Client: The target is a type II toxin-antitoxin system VapC family toxin from Cyanophyceae, possibly one domain of it.
Target sequence: MSIITKLELIVGCRNKQELDSLDKFLRQFSIIQLNAQISLKAEQLMGSYYLSHGLLIPDALIAATAIENQIPLLSKNQRDYRFISELNLLKYP
Starting binder, a minibinder: QQQQEREAVRRMFFRELDRVEREEAEGPADRRLVERVRGEVYHQMGSQSPASAARLVPEAPPILRMVLRRRRERRRQ

Predicted complex (target, then binder):
């Protein structure tokens, strides 16, 4: 799981109790941290796709994480990521 | 046979998250968050036994409902 996704879930918590519940659920996942290579890839993606496709910063970081770790990204809405040629984008049923 | 059981667990999980999305999500940002959690849980299930994967099915929906409800509350303030 990208650290970006974890942070977006954390922002949804109101109090310590909810944060503890989230943390308990998230222990099942490996959290992929940002690093310099992911940061550089996200910069490249923003440079390539912001003007043409409106790529948002969180989505660039998530895509860069998947690319640099050689893992697929599952998406129901293929338009959000399909234009990123380096990304292994999987449909789900 | 484990593959068939795993796919059945995954389909049940997708149905539960579709319900959460319909009931709680508002706008593209909420739907993208559901999509990302769905993908992460789906991926995790692929590396587990069907029994271990089945334990994930009841855990994600309440978390997403909690988060999505809070996000909606903030938009309305």
């Amino acid at each position: 799981m990208s650290i970006i996704t974890k942070l977006e879930l954390i922002v949804g918590c109101r109090n310590k109790q909810e944060l503890d519940s989230l943390d308990k659920f998230l222990r099942q996942f490996s959290i992929i941290q940002l690093n310099a290579q992911i940061s550089l890839k996200a910069e490249q993606l923003m440079g390539s796709y912001y003007l043409s496709h409106g790529l948002l910063i969180p989505d660039a970081l998530i895509a860069a994480t998947a690319i640099e770790n050689q893992i697929p990204l599952l998406s129901k809405n293929q338009r959000d990521y399909r234009f990123i040629s380096e990304l292994n984008l999987l449909k789900y049923p | 046979q484990q593959q068939q059981e795993r796919e059945a667990v995954r389909r049940m999980f997708f149905r539960e998250l579709d319900r959460v999305e319909r009931e709680e999500a508002e706008g593209p940002a909420d739907r993208r968050l559901v999509e990302r959690v769905r993908g992460e849980v789906y991926h995790q299930m692929g590396s587990q036994s069907p029994a271990s994967a089945a334990r994930l099915v009841p855990e994600a929906p309440p978390i997403l409902r909690m988060v999505l409800r809070r996000r909606r509350e903030r938009r309305r303030q």

Consultant: All structures and binding effects discussed here are the output of prediction models; none has been measured in a laboratory.

Client: The first candidate puts arginine in place of Glu35 and phenylalanine in place of Arg36, both on the binder's helix 2. What happens?

Consultant: In the starting design, Glu35 hydrogen-bonds to the target's Ser75 and to the backbone of Lys76 and Asn77, while Arg36 forms salt bridges with the target's Glu8 and Asp59. The double change is predicted to weaken binding, so the start remains the current lead. Arg35 keeps only a hydrogen bond from its own backbone to the target's Tyr92. Phe36 rests against Ile62, Leu73 and Tyr81, but a neutral ring cannot replace the lost salt bridges, which probably matters.

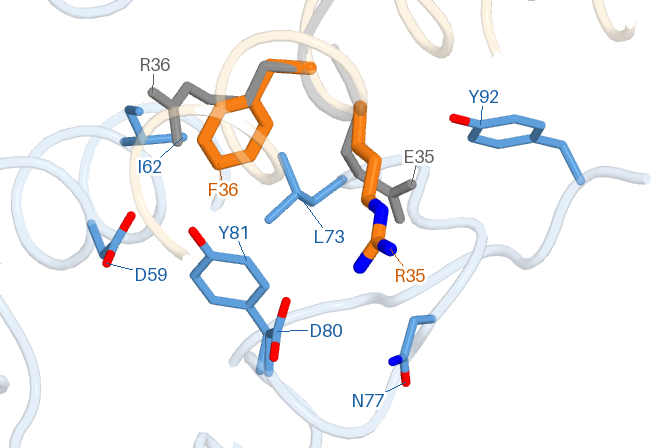
Arginine in place of Glu35 and phenylalanine in place of Arg36, with the old side chains gray, the new ones orange, and target residues including Asp59, Ile62, Leu73 and Tyr92 blue. Each close-up shows one of several predicted models, with close polar atoms joined by dashes; the text goes by what most predictions agree on, which may be fewer bonds.

Client: Next, methionine in place of Glu40 on helix 2, and valine in place of Leu56 on helix 3?

Consultant: Glu40 touches the target's Met1 and Phe29 and hydrogen-bonds to the backbone of Met1; Leu56 lies against Gln28. This candidate is expected to reduce affinity, and the lead stands. Met40 keeps both neighbors but not the hydrogen bond, since its side chain is nonpolar. Val56 still reaches Gln28 and adds Phe29. Arg36, though unchanged, loses its salt bridges in this model, so the drop can't be pinned on either change.

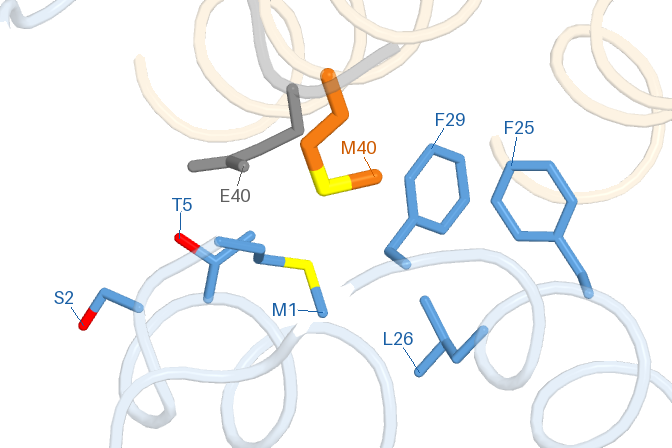
Methionine in place of Glu40, near the target's Met1 and Phe29.

Client: What about asparagine in place of Glu40, together with isoleucine in place of Val41, its neighbor on helix 2?

Consultant: Val41 sits against the target's Phe29, and Glu40 has the contacts just described. The pair is predicted to be damaging, and neither change is kept. Yet Asn40 retains every contact Glu40 had, including the hydrogen bond, and Ile41 adds Phe25. The contacts don't account for the result; the missing negative charge at position 40 is one possible reason.

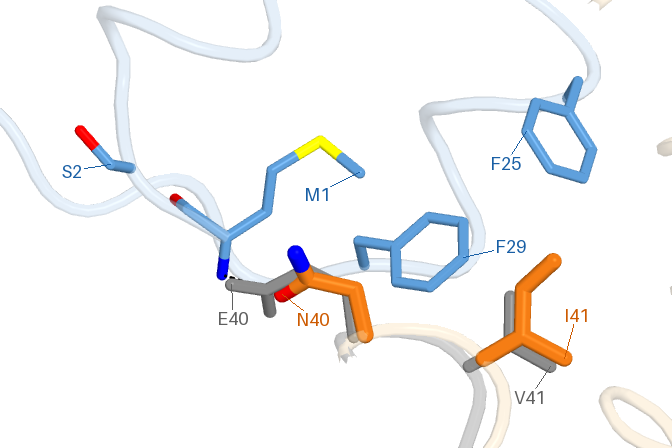
Asparagine in place of Glu40 and isoleucine in place of Val41, near the target's Met1, Phe25 and Phe29.

Client: Now two changes on helix 3: arginine in place of Leu56 and arginine in place of Leu64.

Consultant: Leu56 lies against the target's Gln28, and Leu64 only grazes Leu9. Together, the arginines are predicted to weaken binding severely, and the lead is unchanged. The model no longer settles on a reliable placement for the binder, so there are no new contacts to read. Swapping two nonpolar side chains for charged ones is a likely cause, though the share of each is unknown.

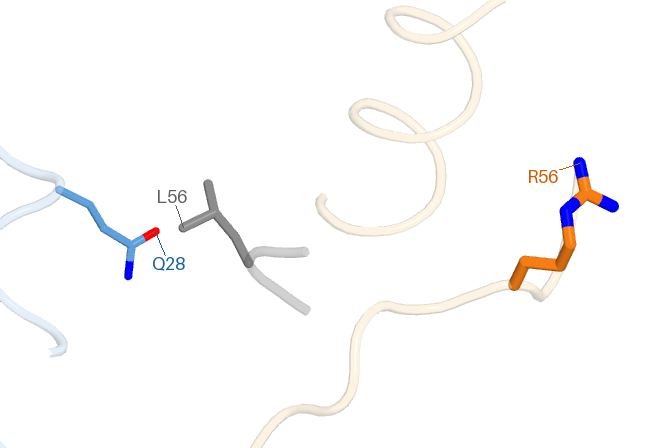
Arginine in place of Leu56, laid onto the earlier design's pose, near the target's Gln28.

Client: Then aspartate in place of Glu40 and glutamate in place of Gln44, both on helix 2?

Consultant: Glu40 contacts Met1 and Phe29 and hydrogen-bonds to Met1's backbone; Gln44 touches Phe29 and hydrogen-bonds to the backbone of the target's Gln28. This candidate is predicted to strengthen binding, and both changes carry forward into the new current lead. Curiously, both hydrogen bonds disappear, while Asp40 and Glu44 keep their contacts with Phe29. Leu56 now reaches Phe25 and Phe29 as well, and that extra nonpolar contact may help.

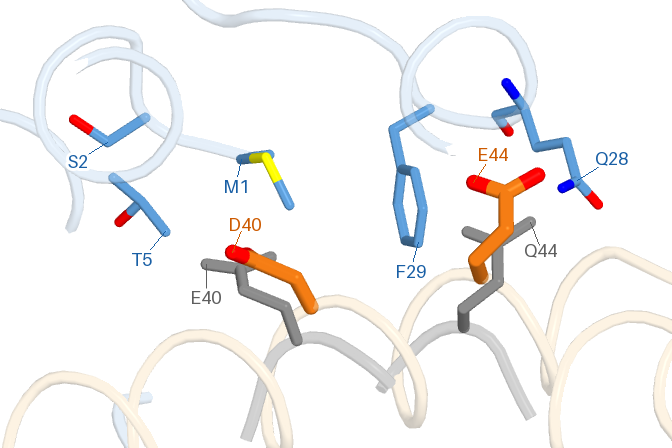
Aspartate in place of Glu40 and glutamate in place of Gln44, near the target's Met1, Gln28 and Phe29.

Client: On that lead, how about isoleucine in place of Phe14 on helix 1 and glutamine in place of Glu35?

Consultant: Here Phe14 rests on the target's Pro93, and Glu35 contacts Lys76 and hydrogen-bonds to its backbone. The pair is expected to reduce affinity greatly, so it is dropped. Ile14 shifts to Tyr92, and Gln35 still touches Lys76 but without the hydrogen bond. Glutamine is neutral, so losing a negative charge beside a lysine is a plausible part of the cost.

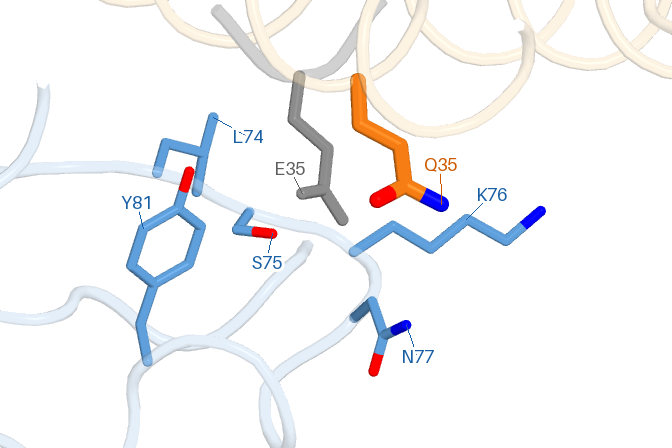
Glutamine in place of Glu35, near the target's Ser75, Lys76 and Asn77.

Client: And tyrosine in place of Leu33 with proline in place of Arg36, both on helix 2?

Consultant: Leu33 nestles against the target's Glu8 and Leu9. Arg36 touches Ile62 and Tyr81 and hydrogen-bonds to Tyr81. This candidate is predicted to be highly damaging; the current lead holds. The binder has no dependable predicted position, so new contacts can't be described. Proline inside a helix usually disrupts it, which is the likeliest reason, although the tyrosine may contribute.

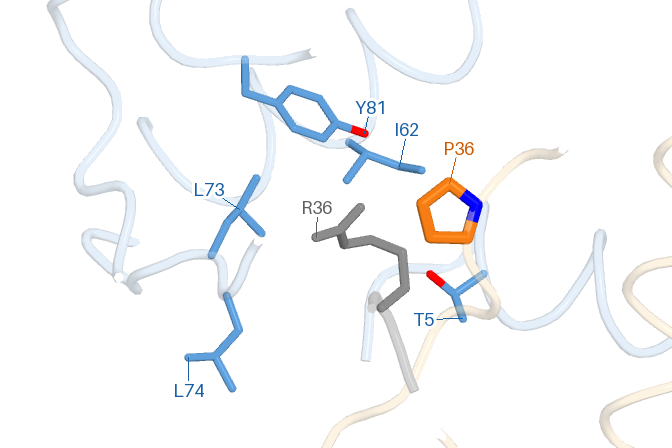
Proline in place of Arg36, laid onto the earlier design's pose, near the target's Ile62, Leu73 and Tyr81.

Client: Try asparagine in place of Asp18 on helix 1 and threonine in place of Ile63 on helix 3.

Consultant: Asp18 has no steady contact with the target in this lead, whereas Ile63 lies against Leu22 and Phe25. Binding is predicted to weaken by a wide margin, and both changes are discarded. Asn18 just grazes Lys76. Thr63 keeps Phe25 but loses Leu22, as might be expected of a smaller, more polar side chain at a nonpolar contact.

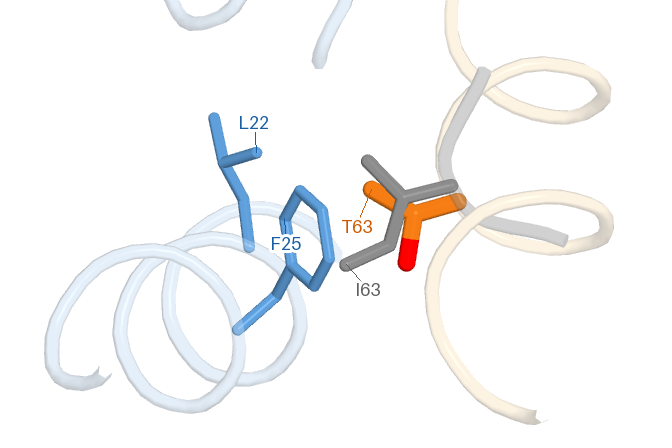
Threonine in place of Ile63, near the target's Leu22 and Phe25.

Client: Arginine in place of Glu35 again, this time with leucine in place of Val67 on helix 3?

Consultant: Glu35 holds the target's Lys76 and its backbone; Val67 sits on Leu9 and Gly12. A large loss of affinity is expected, so the lead is retained. Arg35 turns to Asn77 and forms a salt bridge with Asp80, and Leu67 adds Cys13 to its neighbors. Those gains don't explain so steep a fall, though placing a positive charge near Lys76 is probably unfavorable.

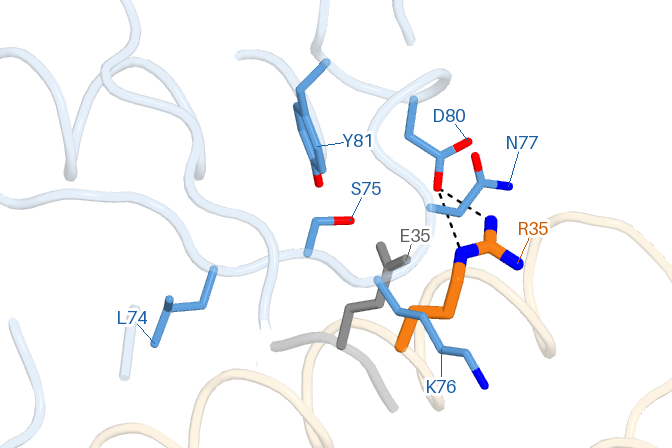
Arginine in place of Glu35, near the target's Lys76, Asn77 and Asp80.

Client: What if methionine takes the place of Val67, and another methionine the place of Arg74, also on helix 3?

Consultant: Val67 touches Leu9 and Gly12, and Arg74 hydrogen-bonds to the backbone of the target's Val11. The two changes together are predicted to be damaging and aren't adopted. Met67 keeps Gly12 but loses Leu9, and Met74 only skims Val11. Methionine's nonpolar side chain can't replace arginine's hydrogen bond, a probable part of the loss.

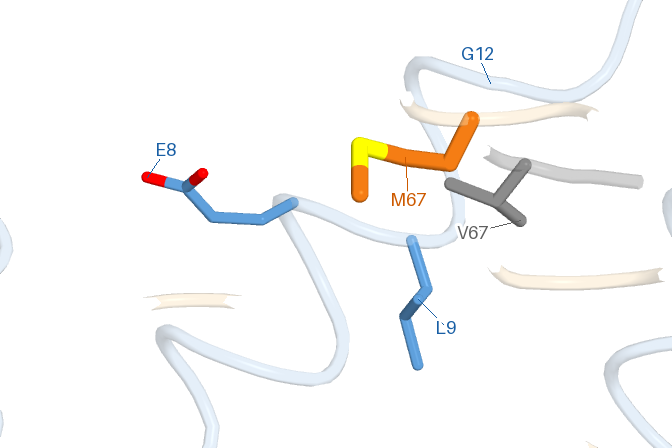
Methionine in place of Val67, near the target's Glu8, Leu9 and Gly12.

Client: Next, proline in place of Arg32 on helix 2 and leucine in place of Ala60 on helix 3?

Consultant: Arg32 forms a salt bridge with the target's Asp59 and also touches Asp80, while Ala60 lies against Phe25. This candidate is expected to reduce affinity, leaving the lead as it is. Pro32 has no steady contact with the target; Leu60 still meets Phe25. Losing a positive charge that faces two aspartates likely hurts.

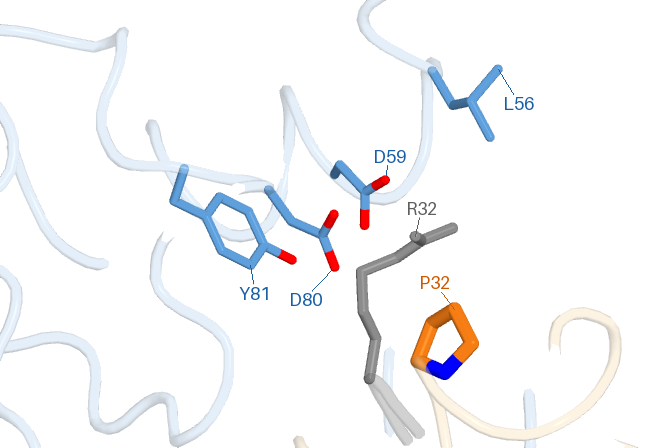
Proline in place of Arg32, near the target's Leu56, Asp59 and Asp80.

Client: Two more on helix 3: methionine in place of Glu59 and phenylalanine in place of Arg70.

Consultant: Glu59 touches Phe25 and hydrogen-bonds to the target's Gln28. Arg70 lies over Gly12 and Arg14, putting two like charges close together. The pair is predicted to be advantageous, and both changes join the current lead. Met59 contacts Lys24 and Phe25; Phe70 covers Gly12, Cys13 and Arg14. Relief of the repulsion with Arg14 is a reasonable explanation, but the two changes weren't separated.

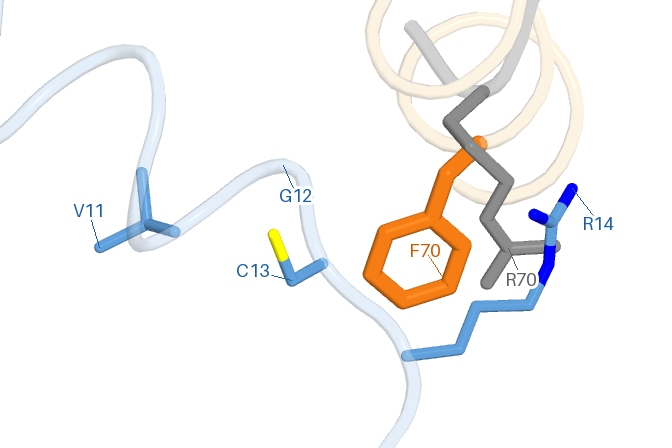
Phenylalanine in place of Arg70, near the target's Gly12, Cys13 and Arg14.

Client: With those in place, what about leucine in place of Phe13 on helix 1 and asparagine in place of His43 on helix 2?

Consultant: Neither old residue has a steady contact with the target. The candidate is predicted to be tolerated, with binding essentially unchanged, so the lead stays without these changes. Leu13 still touches nothing, and Asn43 only brushes the target's Pro72, which fits the flat result.

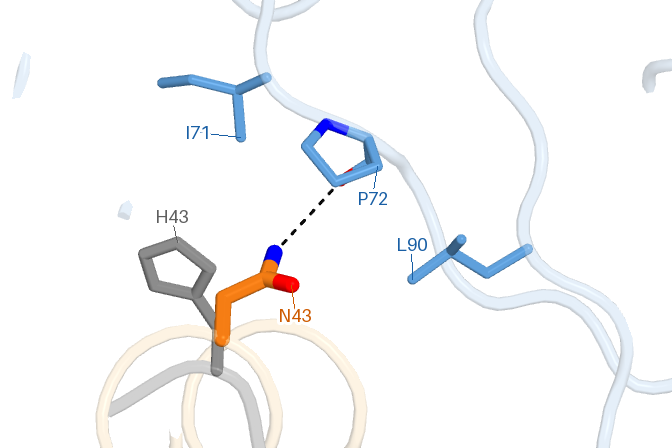
Asparagine in place of His43, near the target's Ile71, Pro72 and Leu90.

Client: Tyrosine in place of Glu35 and serine in place of Asp40?

Consultant: In this lead Glu35 touches Ser75 and Lys76, with hydrogen bonds to Lys76's backbone and to Tyr92; Asp40 meets Met1 and Phe29. The double change is predicted to weaken binding and is set aside. Tyr35 keeps only Lys76, while Ser40 keeps both its neighbors. Both replacements remove a negative charge, and at position 35, beside Lys76, that is likely to cost something.

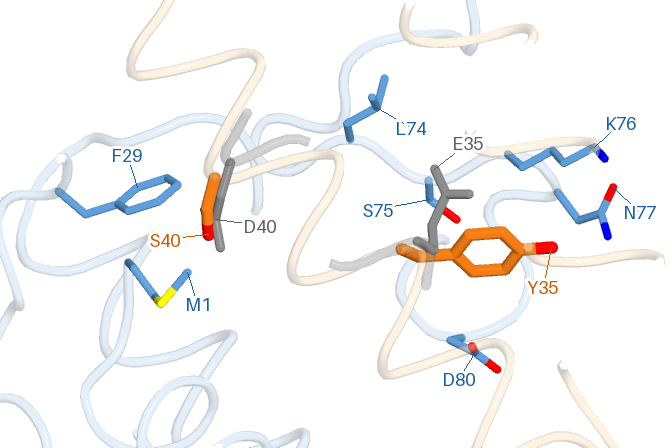
Tyrosine in place of Glu35 and serine in place of Asp40, near the target's Met1, Phe29, Ser75 and Lys76.

Client: Then glutamate in place of Gly39 on helix 2, and phenylalanine in place of Leu56?

Consultant: Gly39 offers a backbone hydrogen bond to the target's Tyr92, and Leu56 touches Phe25, Gln28 and Phe29. Affinity is expected to stay about the same, and the lead isn't replaced. Glu39 keeps that bond and adds contacts with Leu73 and Leu74; Phe56 keeps all three neighbors. Why the added contacts bring no gain isn't clear from the model.

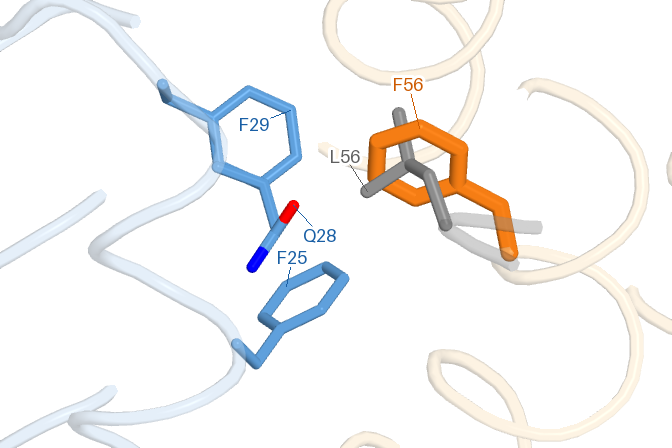
Phenylalanine in place of Leu56, near the target's Phe25, Gln28 and Phe29.

Client: And aspartate in place of Glu35, with asparagine in place of His43?

Consultant: Glu35 has the Ser75, Lys76 and Tyr92 contacts already described; His43 has none that is steady. This candidate is predicted to strengthen binding, and both changes become part of the current lead. Asp35 hydrogen-bonds to Ser75, Asn77 and the backbone of Lys76, and Asn43 to the backbone of Pro72. Asp35 keeps the negative charge next to Lys76, which probably suits the site. Asn43 made no clear difference alongside Leu13, but its share here remains unisolated.

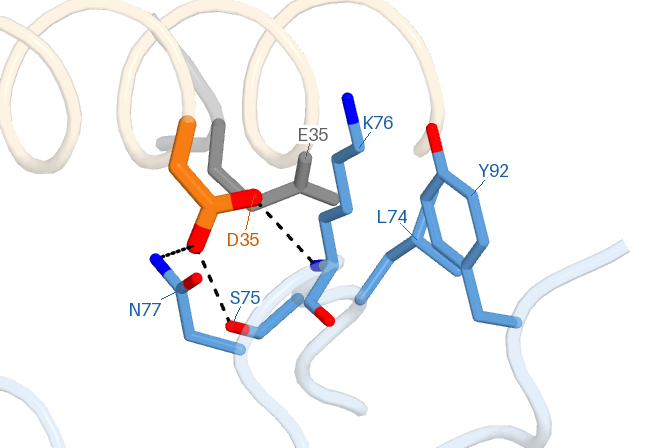
Aspartate in place of Glu35, near the target's Ser75, Lys76, Asn77 and Tyr92.

Client: Which design is the overall best?

Consultant: That lead is. It carries Asp35, Asp40, Asn43, Glu44, Met59 and Phe70, and is predicted to bind far more strongly than the start.
Final binder: QQQQEREAVRRMFFRELDRVEREEAEGPADRRLVDRVRGDVYNEMGSQSPASAARLVPMAPPILRMVLRFRRERRRQ

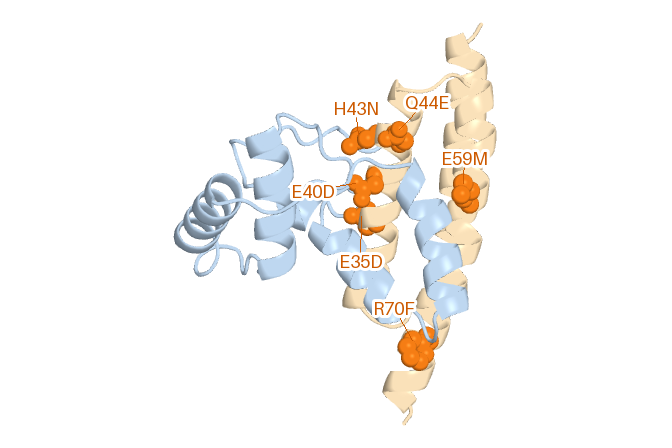
The whole final complex, with the target pale blue, the binder pale orange, and the side chains that differ from the start shown as orange spheres.

Client: So what does this target want from a binder?

Consultant: The predictions favor an acid at position 35, facing the target's Ser75, Lys76 and Asn77. Aspartate came with a gain, while arginine, glutamine and tyrosine all appeared in losing pairs. Position 40, by Met1 and Phe29, seems to favor aspartate; methionine, asparagine and serine all came with losses. Glu44 arrived with Asp40, so its own value is uncertain.

Arginine looks best kept at position 36, where it pairs with Glu8 and Asp59 in the final model, and probably at 32, near Asp59 in several models.

On helix 3, the target's nonpolar surface favors nonpolar side chains: isoleucine at 63 against Leu22 and Phe25, valine at 67 against Leu9 and Gly12, and leucine at 56, where phenylalanine is also tolerated. Phe70 over Gly12, Cys13 and Arg14 and Met59 by Phe25 look favorable as a pair. On helix 1, Phe14 is the safer choice beside Tyr92 and Pro93.

What to avoid, on these predictions, is proline in helix 2, positive charge at 35 or 56, and polar replacements at 63. Most of these lessons come from paired changes, so testing each one singly would make them firmer.